A minibinder on the helical face of a DUF2695 protein

The starting design is a 78-residue minibinder of three helices, which lays its first two against a largely helical surface of a DUF2695 domain-containing protein from Actinomycetes. All structures and binding outcomes described here are computer predictions, not measurements.

Target sequence: MKANTKSAEAERIVREAALALMTPDLGECLVCFVDRQLRSFGYDNTHRFTLQYRDASAPRSTAIIKRLSRLGACCCDCEIFLNAYEPAFALWSKERWVEDPSGGEICIEGGPPDVMPPCAGVRRGTVMPCRNWVRALRRGR

Starting binder sequence: SERVRRAVRKLLEAAKRDPDDDVLKAIFRFLRENAGALGEILRDLLAETDLEDFSEDVRKEVRKLLRKVAEEEEERSQ

Here is the predicted structure of the unmutated complex.
């Protein structure tokens, strides 16, 4: 019986799955990668996913944390989405009015998308977002 | 991610081949440890799968896995 061969194959496949889960896809932008990693693993108040992205896809971007700090994302990956970037305007749902059964009107509030579209792609080596993300409005600036 | 989807599909196909207990444990440990990240992919792939292709022991592991996925999703919505 080739139990040792089956065990080695299973370990290889598990390693492939783990690697795929922990690295950016080809052409995936920083912001899309960090977004999906935060959704998958939660946050730990560090820049761990930003640094994973740099190491895998943009190793020459040694000032990435300083750049994010200037955009307001100084302390952790999640601040990217609080202060630096938001979904592009075209992706937001729009406010609309519908008739209430009791005769009035109800406002259905617009807002950011619940699910982002697939990453639109970036060239290798950049830390800029793909076109699905734009700079967030900065308070007081 | 398509890479992750392909990798998980390979894990499920390996489970169908009736591997020994060590291999099944490794596969399902990985899937449970990453249930939060893999939940949507697992639901999609298991919906494509005839569960009768799995042994009863593997079906039991699949049920435990789907319960873990549901728990992870409930916790995220709170």

In the middle of the interface, binder Val4, Ala7, Leu11, Phe30 and Asn34 cover a nonpolar strip running from target Ile13 to Leu21, with a salt bridge between binder Lys10 and target Glu16 alongside. At one end, binder Ser1 and Arg3 meet the target loop spanning Thr23 to Asp25. At the other, binder Val23 rests on target Ser7 and Ala10. Each variant edits the binder and is compared with the best design so far, from which it is made.

Gly36Arg, in the second helix, ranks better than the starting design and is kept. Glycine has no lasting contact, whereas arginine reaches target Ser40, and binder Phe30 and Leu38 settle against target Leu21. The added packing may outweigh the hydrogen bonds that binder Arg3 loses to target Thr23 and Pro24.

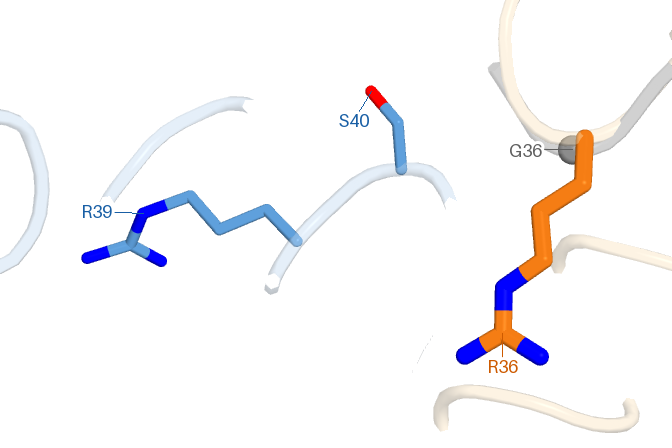
Gly36Arg near target Arg39 and Ser40, with the old side chain in gray, the new one in orange and target residues in blue. Here and below, any dashes link polar atoms that lie close in one sampled model; the description keeps to bonds found in a majority of the models.

Asp18Asn and Asp20Glu, in the loop after the first helix, are together favored by the calculation and carried forward. Binder Asn18 lies more fully against target Lys6, and binder Glu20 forms a salt bridge with the same lysine. Glutamate's extra methylene plausibly supplies reach that aspartate lacks, although neither edit is tested alone.

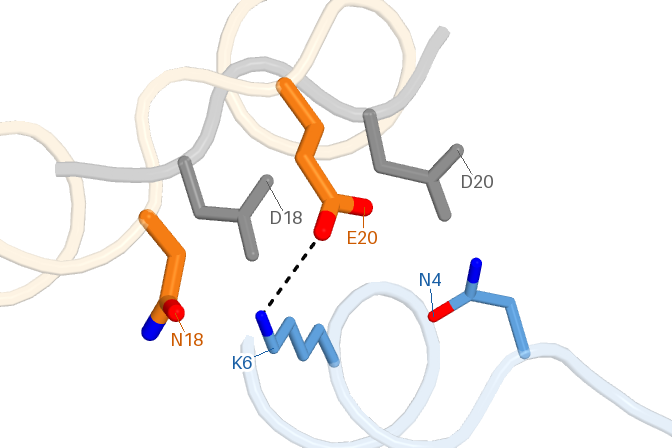
Asp20Glu and Asp18Asn beside target Asn4 and Lys6.

Ser1Lys, at the amino terminus, scores far below the best design so far and is dropped. Serine hydrogen-bonds to target Asp25, while lysine only grazes it. An opposite charge on a long, flexible side chain appears to be a poor substitute for a short, well-placed donor.

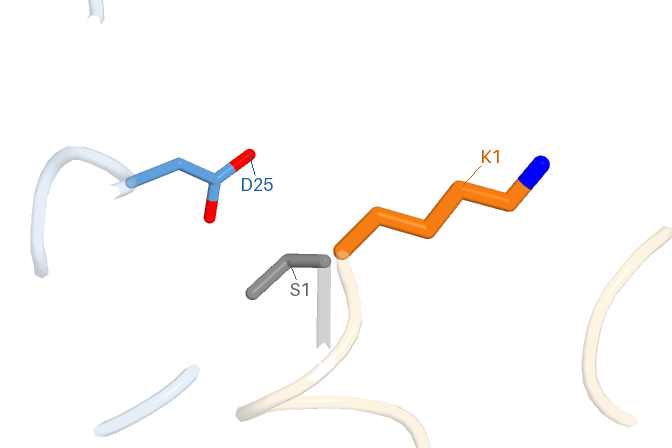
Ser1Lys beside target Asp25.

Arg3Asn, early in the first helix, is computed to be favorable and is retained. Arginine touches target Ala20 and bonds to the backbone of target Pro24. Asparagine instead sits against target Asp25, hydrogen-bonding to it through both side chain and backbone, and the backbone of binder Glu2 joins in. The first turn of a helix has free amide groups that suit a carboxylate, and the shorter residue probably lets the aspartate approach them.

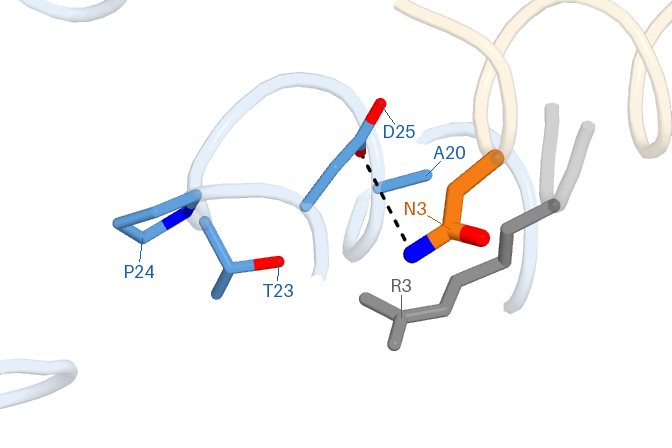
Arg3Asn with target Ala20, Thr23, Pro24 and Asp25.

Asn3Lys ranks worse, so asparagine stays. Lysine contacts target Ala20, Thr23 and Pro24, but the hydrogen bonds from binder positions 2 and 3 to target Asp25 disappear. Those bonds seem to matter more than a positive charge near the aspartate.

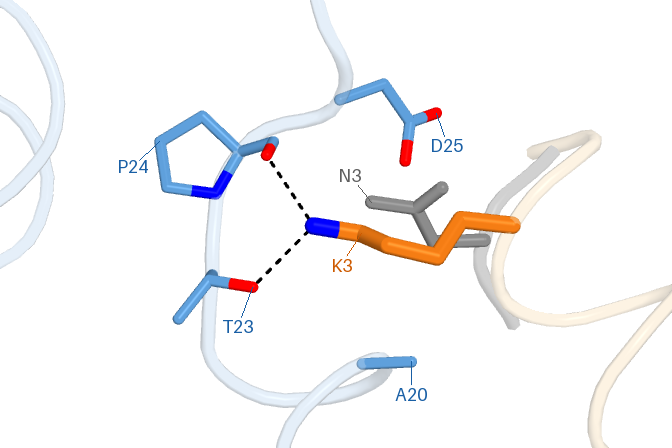
Asn3Lys with target Ala20, Thr23, Pro24 and Asp25.

The variant combining Asn3Arg, Asn18Phe and Arg36Gly is strongly disfavored and is set aside. Binder Arg3 bonds extensively to the target backbone and forms a salt bridge with target Asp25, but it lies near the like charge of target Arg36, and binder Glu2 loses its backbone bond. Binder Phe18 reaches target Glu9 but gives up a hydrogen bond to target Lys6, while binder Gly36 forfeits one to the backbone of target Arg39. Any of these costs could contribute.

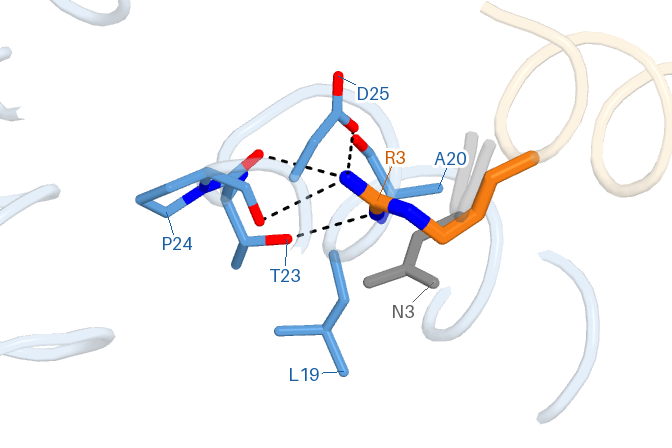
Asn3Arg among target Leu19, Ala20, Thr23, Pro24 and Asp25.

With Ala14Leu and Leu38Val, the design ranks about the same, and the pair is not adopted. Binder Ala14 skims target Ile13, whereas leucine rests on target Ala10. Either residue at binder position 38 only brushes target Leu21. Packing gained elsewhere may be offset as binder Asn18 loosens against target Lys6.

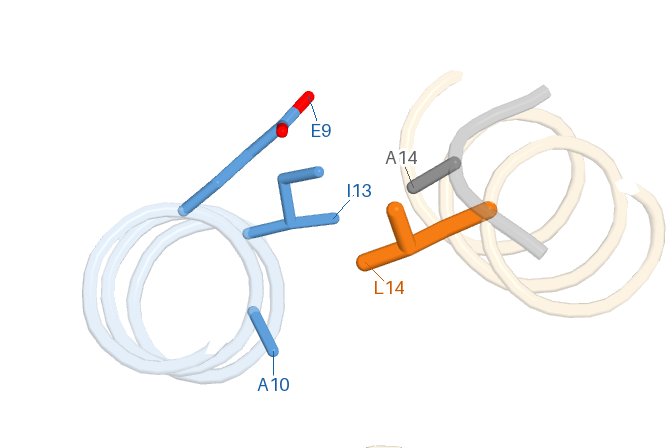
Ala14Leu near target Glu9, Ala10 and Ile13.

Lys10Phe, Arg36Tyr and Ala37Gln together rank far worse and are discarded. The variant cannot be placed reliably on the target, so its contacts are unknown. The replaced residues supply, respectively, a salt bridge to target Glu16, a hydrogen bond to the backbone of target Arg39 and packing against target Ser40. Which change matters most is unresolved.

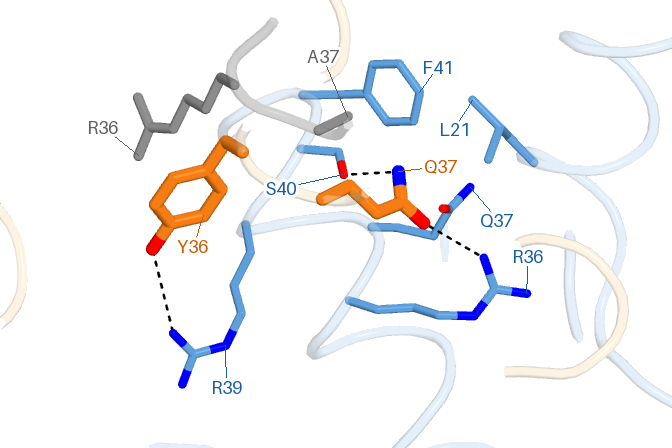
Ala37Gln and Arg36Tyr with target Leu21, Arg39, Ser40 and Phe41.

Lys10Leu, Leu11Val and Glu52Arg jointly score above the best design so far, and all are kept. Binder Leu10 replaces the salt bridge to target Glu16 with packing, binder Val11 makes lighter contact with the nonpolar strip, and position 52, in a binder loop, stays out of contact. Meanwhile binder Ser1 gains a hydrogen bond to target Arg36, and binder Asn3 adds contacts with target Ala20 and the Thr23 backbone. The first helix may be reseating in a way that benefits its tip.

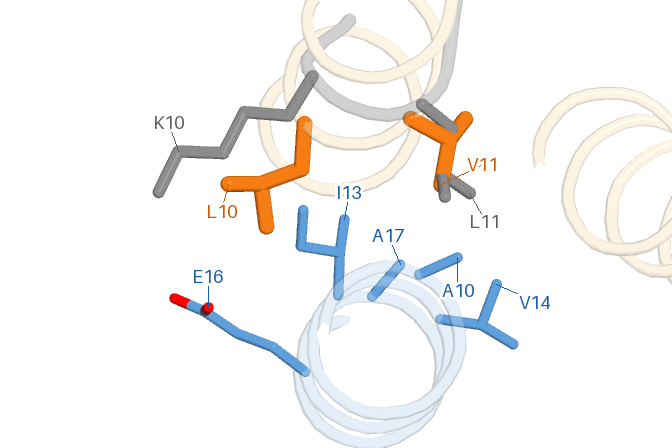
Leu11Val and Lys10Leu facing target Ala10, Ile13, Val14, Glu16 and Ala17.

Asn18Tyr, Ala26Ile, Ile27Leu and Leu38Val are computed to be favorable as a group and pass into the design. Where binder Ala26 hardly reaches the target, isoleucine fits against target Ser7, Ala10 and Glu11. Binder Tyr18 lies on target Glu9, and binder Asp22 gains a hydrogen bond to target Ser7. Contacts at binder positions 27 and 38 change little, so fuller coverage of the early turns of the target helix is the likeliest explanation, though no edit is isolated.

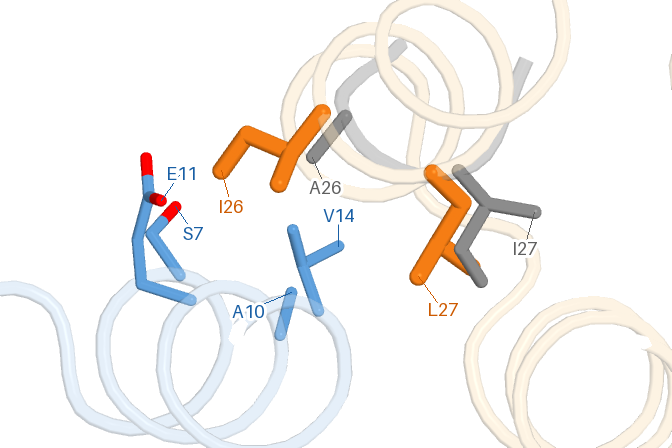
Ala26Ile and Ile27Leu opposite target Ser7, Ala10, Glu11 and Val14.

Asn3Tyr is heavily disfavored by the calculation and is not kept. The ring lies across target Thr23, Pro24 and Asp25 but reproduces none of asparagine's hydrogen bonds to them, and binder Ser1 parts from target Arg36. Bulk apparently cannot replace polar bonding at this loop.

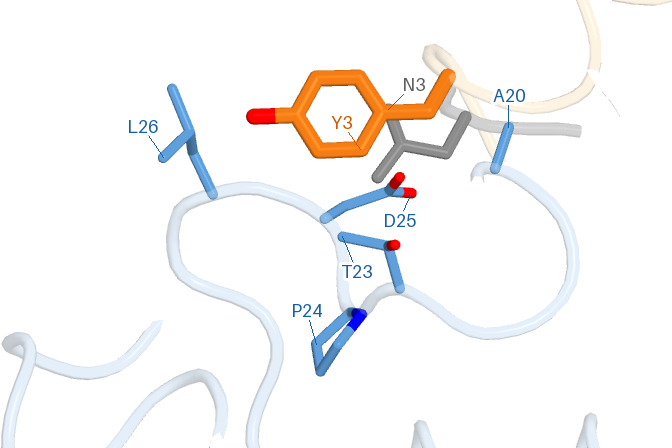
Asn3Tyr with target Ala20 and Thr23 through Leu26.

The pair Asn3His and Val4Met scores below the best design so far and is left behind. Binder His3 keeps the backbone bond to target Asp25 but loses the side-chain bond, along with those to the target loop's backbone. Binder Met4 retains valine's contact with target Leu21 and extends to target Phe41, which seems insufficient compensation.

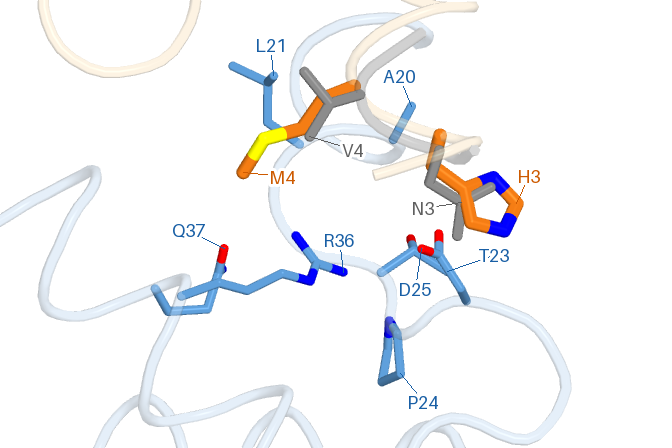
Asn3His and Val4Met near target Ala20, Leu21, Asp25 and Arg36.

A variant carrying Asn3Tyr, Leu10Ala, Arg29Lys and Asn34Val ranks much worse and is dropped. Binder Tyr3 touches only target Ala20, binder Ala10 no longer reaches target Glu16, and binder Lys29 lacks arginine's salt bridge to target Glu11. Binder Val34 preserves the contact with target Leu21. Since Asn3Tyr alone carries a large penalty, the result says little about the other edits.

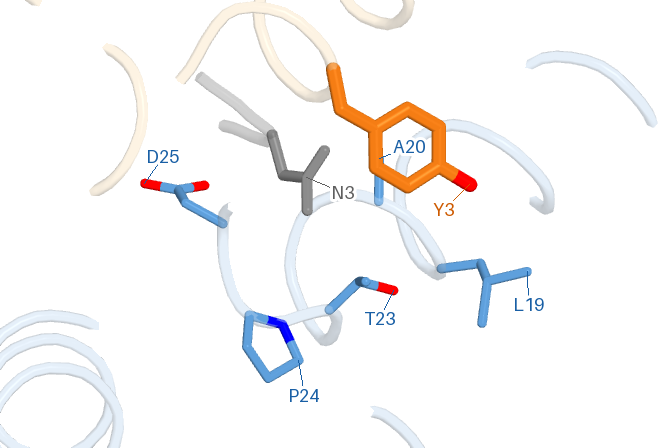
Asn3Tyr among target Leu19, Ala20, Thr23, Pro24 and Asp25.

Leu27His, in the second helix, is computed to be roughly neutral, and leucine remains. Histidine meets target Ala10 more fully than leucine does, but binder Tyr18 leaves target Glu9 and binder Asp22 loses its bond to target Ser7. The gain and losses may cancel.

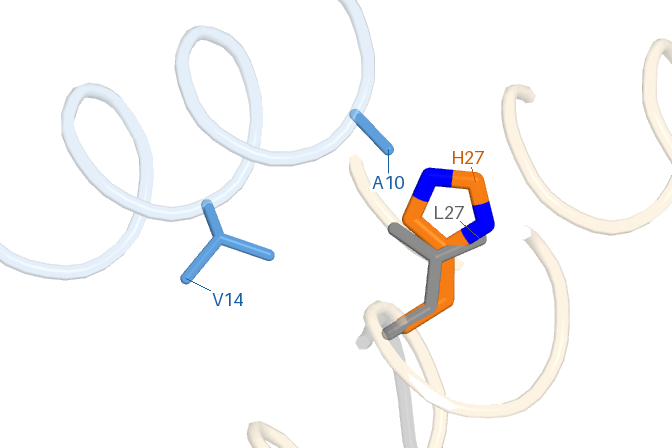
Leu27His beside target Ala10 and Val14.

Arg6Glu with Arg36Ile scores about level with the best design so far, and neither is taken up. Binder position 6 goes from glancing contact with target Glu16 and Ala20 to no persistent contact. Binder Ile36 rests on target Ser40 as arginine does, suggesting that packing there matters more than charge.

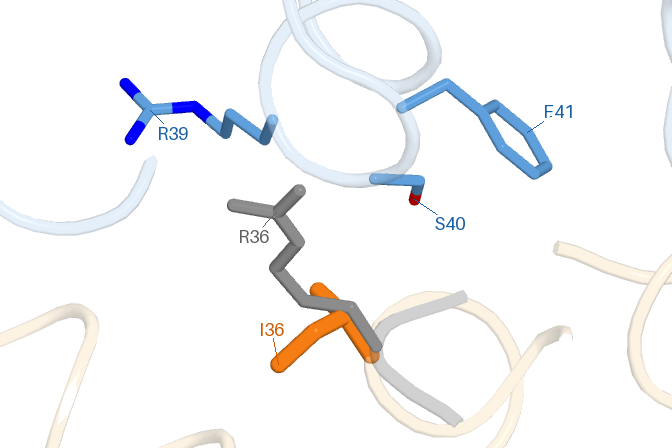
Arg36Ile beside target Arg39, Ser40 and Phe41.

Val4Gly, Glu20Arg, Ile26Met and Ala37Ser are together computed to be unfavorable and are not retained. Glycine surrenders most of valine's contact with target Leu21, and binder Arg20 turns the salt bridge with target Lys6 into a meeting of like charges. Both are plausible costs. Binder Met26 shifts its contact from target Ser7 toward Val14, while binder Ser37 still touches target Phe41.

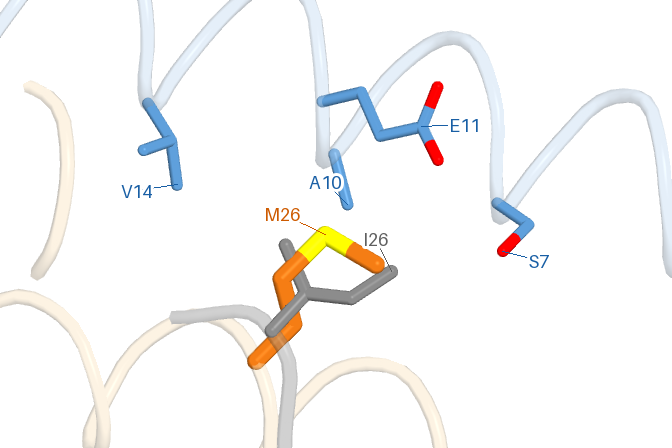
Ile26Met opposite target Ser7, Ala10, Glu11 and Val14.

Ala7Arg and Glu20Met score far below the best design so far and are discarded. No dependable arrangement of the complex emerges. Binder Ala7 sits against target Ala17 and Leu21, where a long, charged side chain would probably be hard to accommodate, and methionine cannot form the salt bridge to target Lys6. Either edit could be responsible.

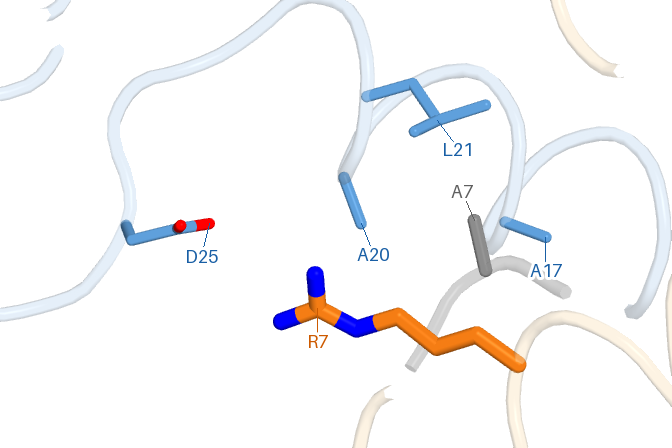
Ala7Arg with target Ala17, Ala20, Leu21 and Asp25.

The combination of Asn3Gly, Arg6Tyr, Phe30Leu and Ala37Glu is strongly disfavored and is not carried forward. Its placement is also uncertain, leaving only the former contacts as a guide. The edits remove the side chain that bonds to the target loop, replace the ring spanning target Val14, Ala17, Ala18 and Leu21, and put a charge where alanine meets target Phe41.

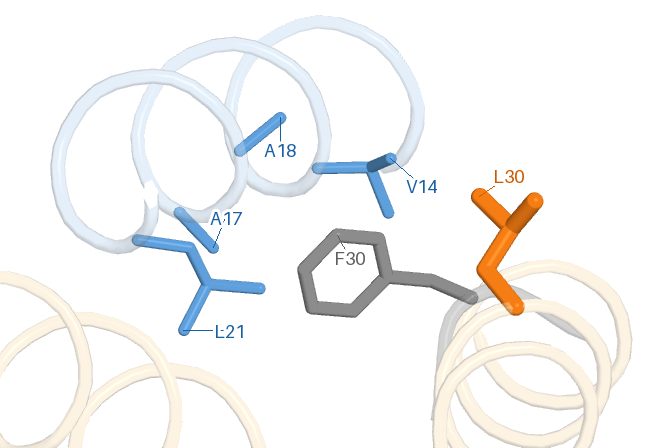
Phe30Leu, laid onto the earlier design's pose, with target Val14, Ala17, Ala18 and Leu21.

Asn3His alone ranks far worse, and asparagine is retained. Histidine bonds to the backbone of target Pro24 and keeps its own backbone bond to target Asp25, but the side-chain bond to that aspartate and the bond to target Thr23 are lost. A polar ring seems unable to match the small amide's geometry. The milder penalty when Val4Met accompanies it suggests that methionine partly compensates in that setting.

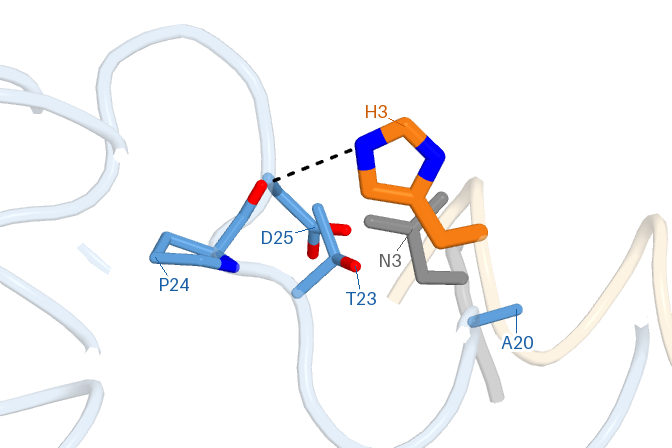
Asn3His with target Ala20, Thr23, Pro24 and Asp25.

The best design overall is the variant that introduces Asn18Tyr, Ala26Ile, Ile27Leu and Leu38Val. It ranks far better than the start in predicted binding, and its interface is modelled with confidence. Relative to the start, it carries Arg3Asn, Lys10Leu, Leu11Val, Asp18Tyr, Asp20Glu, Ala26Ile, Ile27Leu, Gly36Arg, Leu38Val and Glu52Arg.

Final binder sequence: SENVRRAVRLVLEAAKRYPEDDVLKILFRFLRENARAVGEILRDLLAETDLRDFSEDVRKEVRKLLRKVAEEEEERSQ

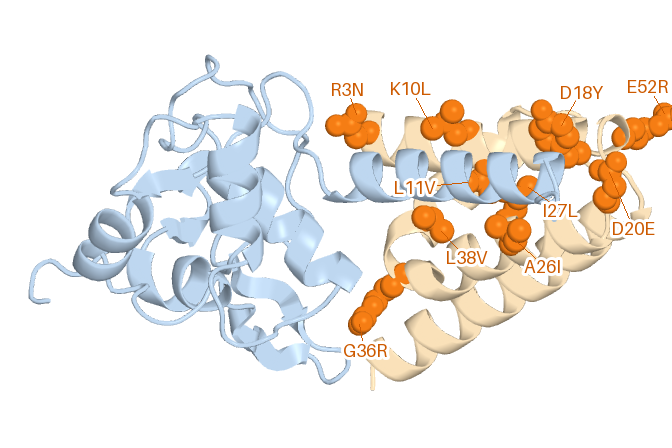
The final complex, with the target in pale blue, the binder in pale orange and side chains that differ from the start as orange spheres.

Against this target, the predictions most clearly favor small hydrogen-bonding residues at the tip of the binder's first helix. Binder Ser1, Asn3 and the Glu2 backbone gather around target Asp25, with the asparagine also bonding to the backbone of the target loop. Lysine at binder position 1 is disfavored, as are arginine, lysine, histidine and tyrosine at position 3.

Along the target helix, the favored designs keep binder Val4, a small Ala7 and an aromatic Phe30 over the nonpolar strip. The best extends this cover with binder Ile26 and Tyr18, and pairs binder Glu20 with target Lys6 and binder Arg29 with target Glu11. A side chain at binder position 36 that reaches target Ser40 is preferred to glycine. On the less certain evidence of combined edits, the predictions argue against glycine at binder position 4, a long charged residue at 7, a positive charge at 20 and loss of the ring at 30.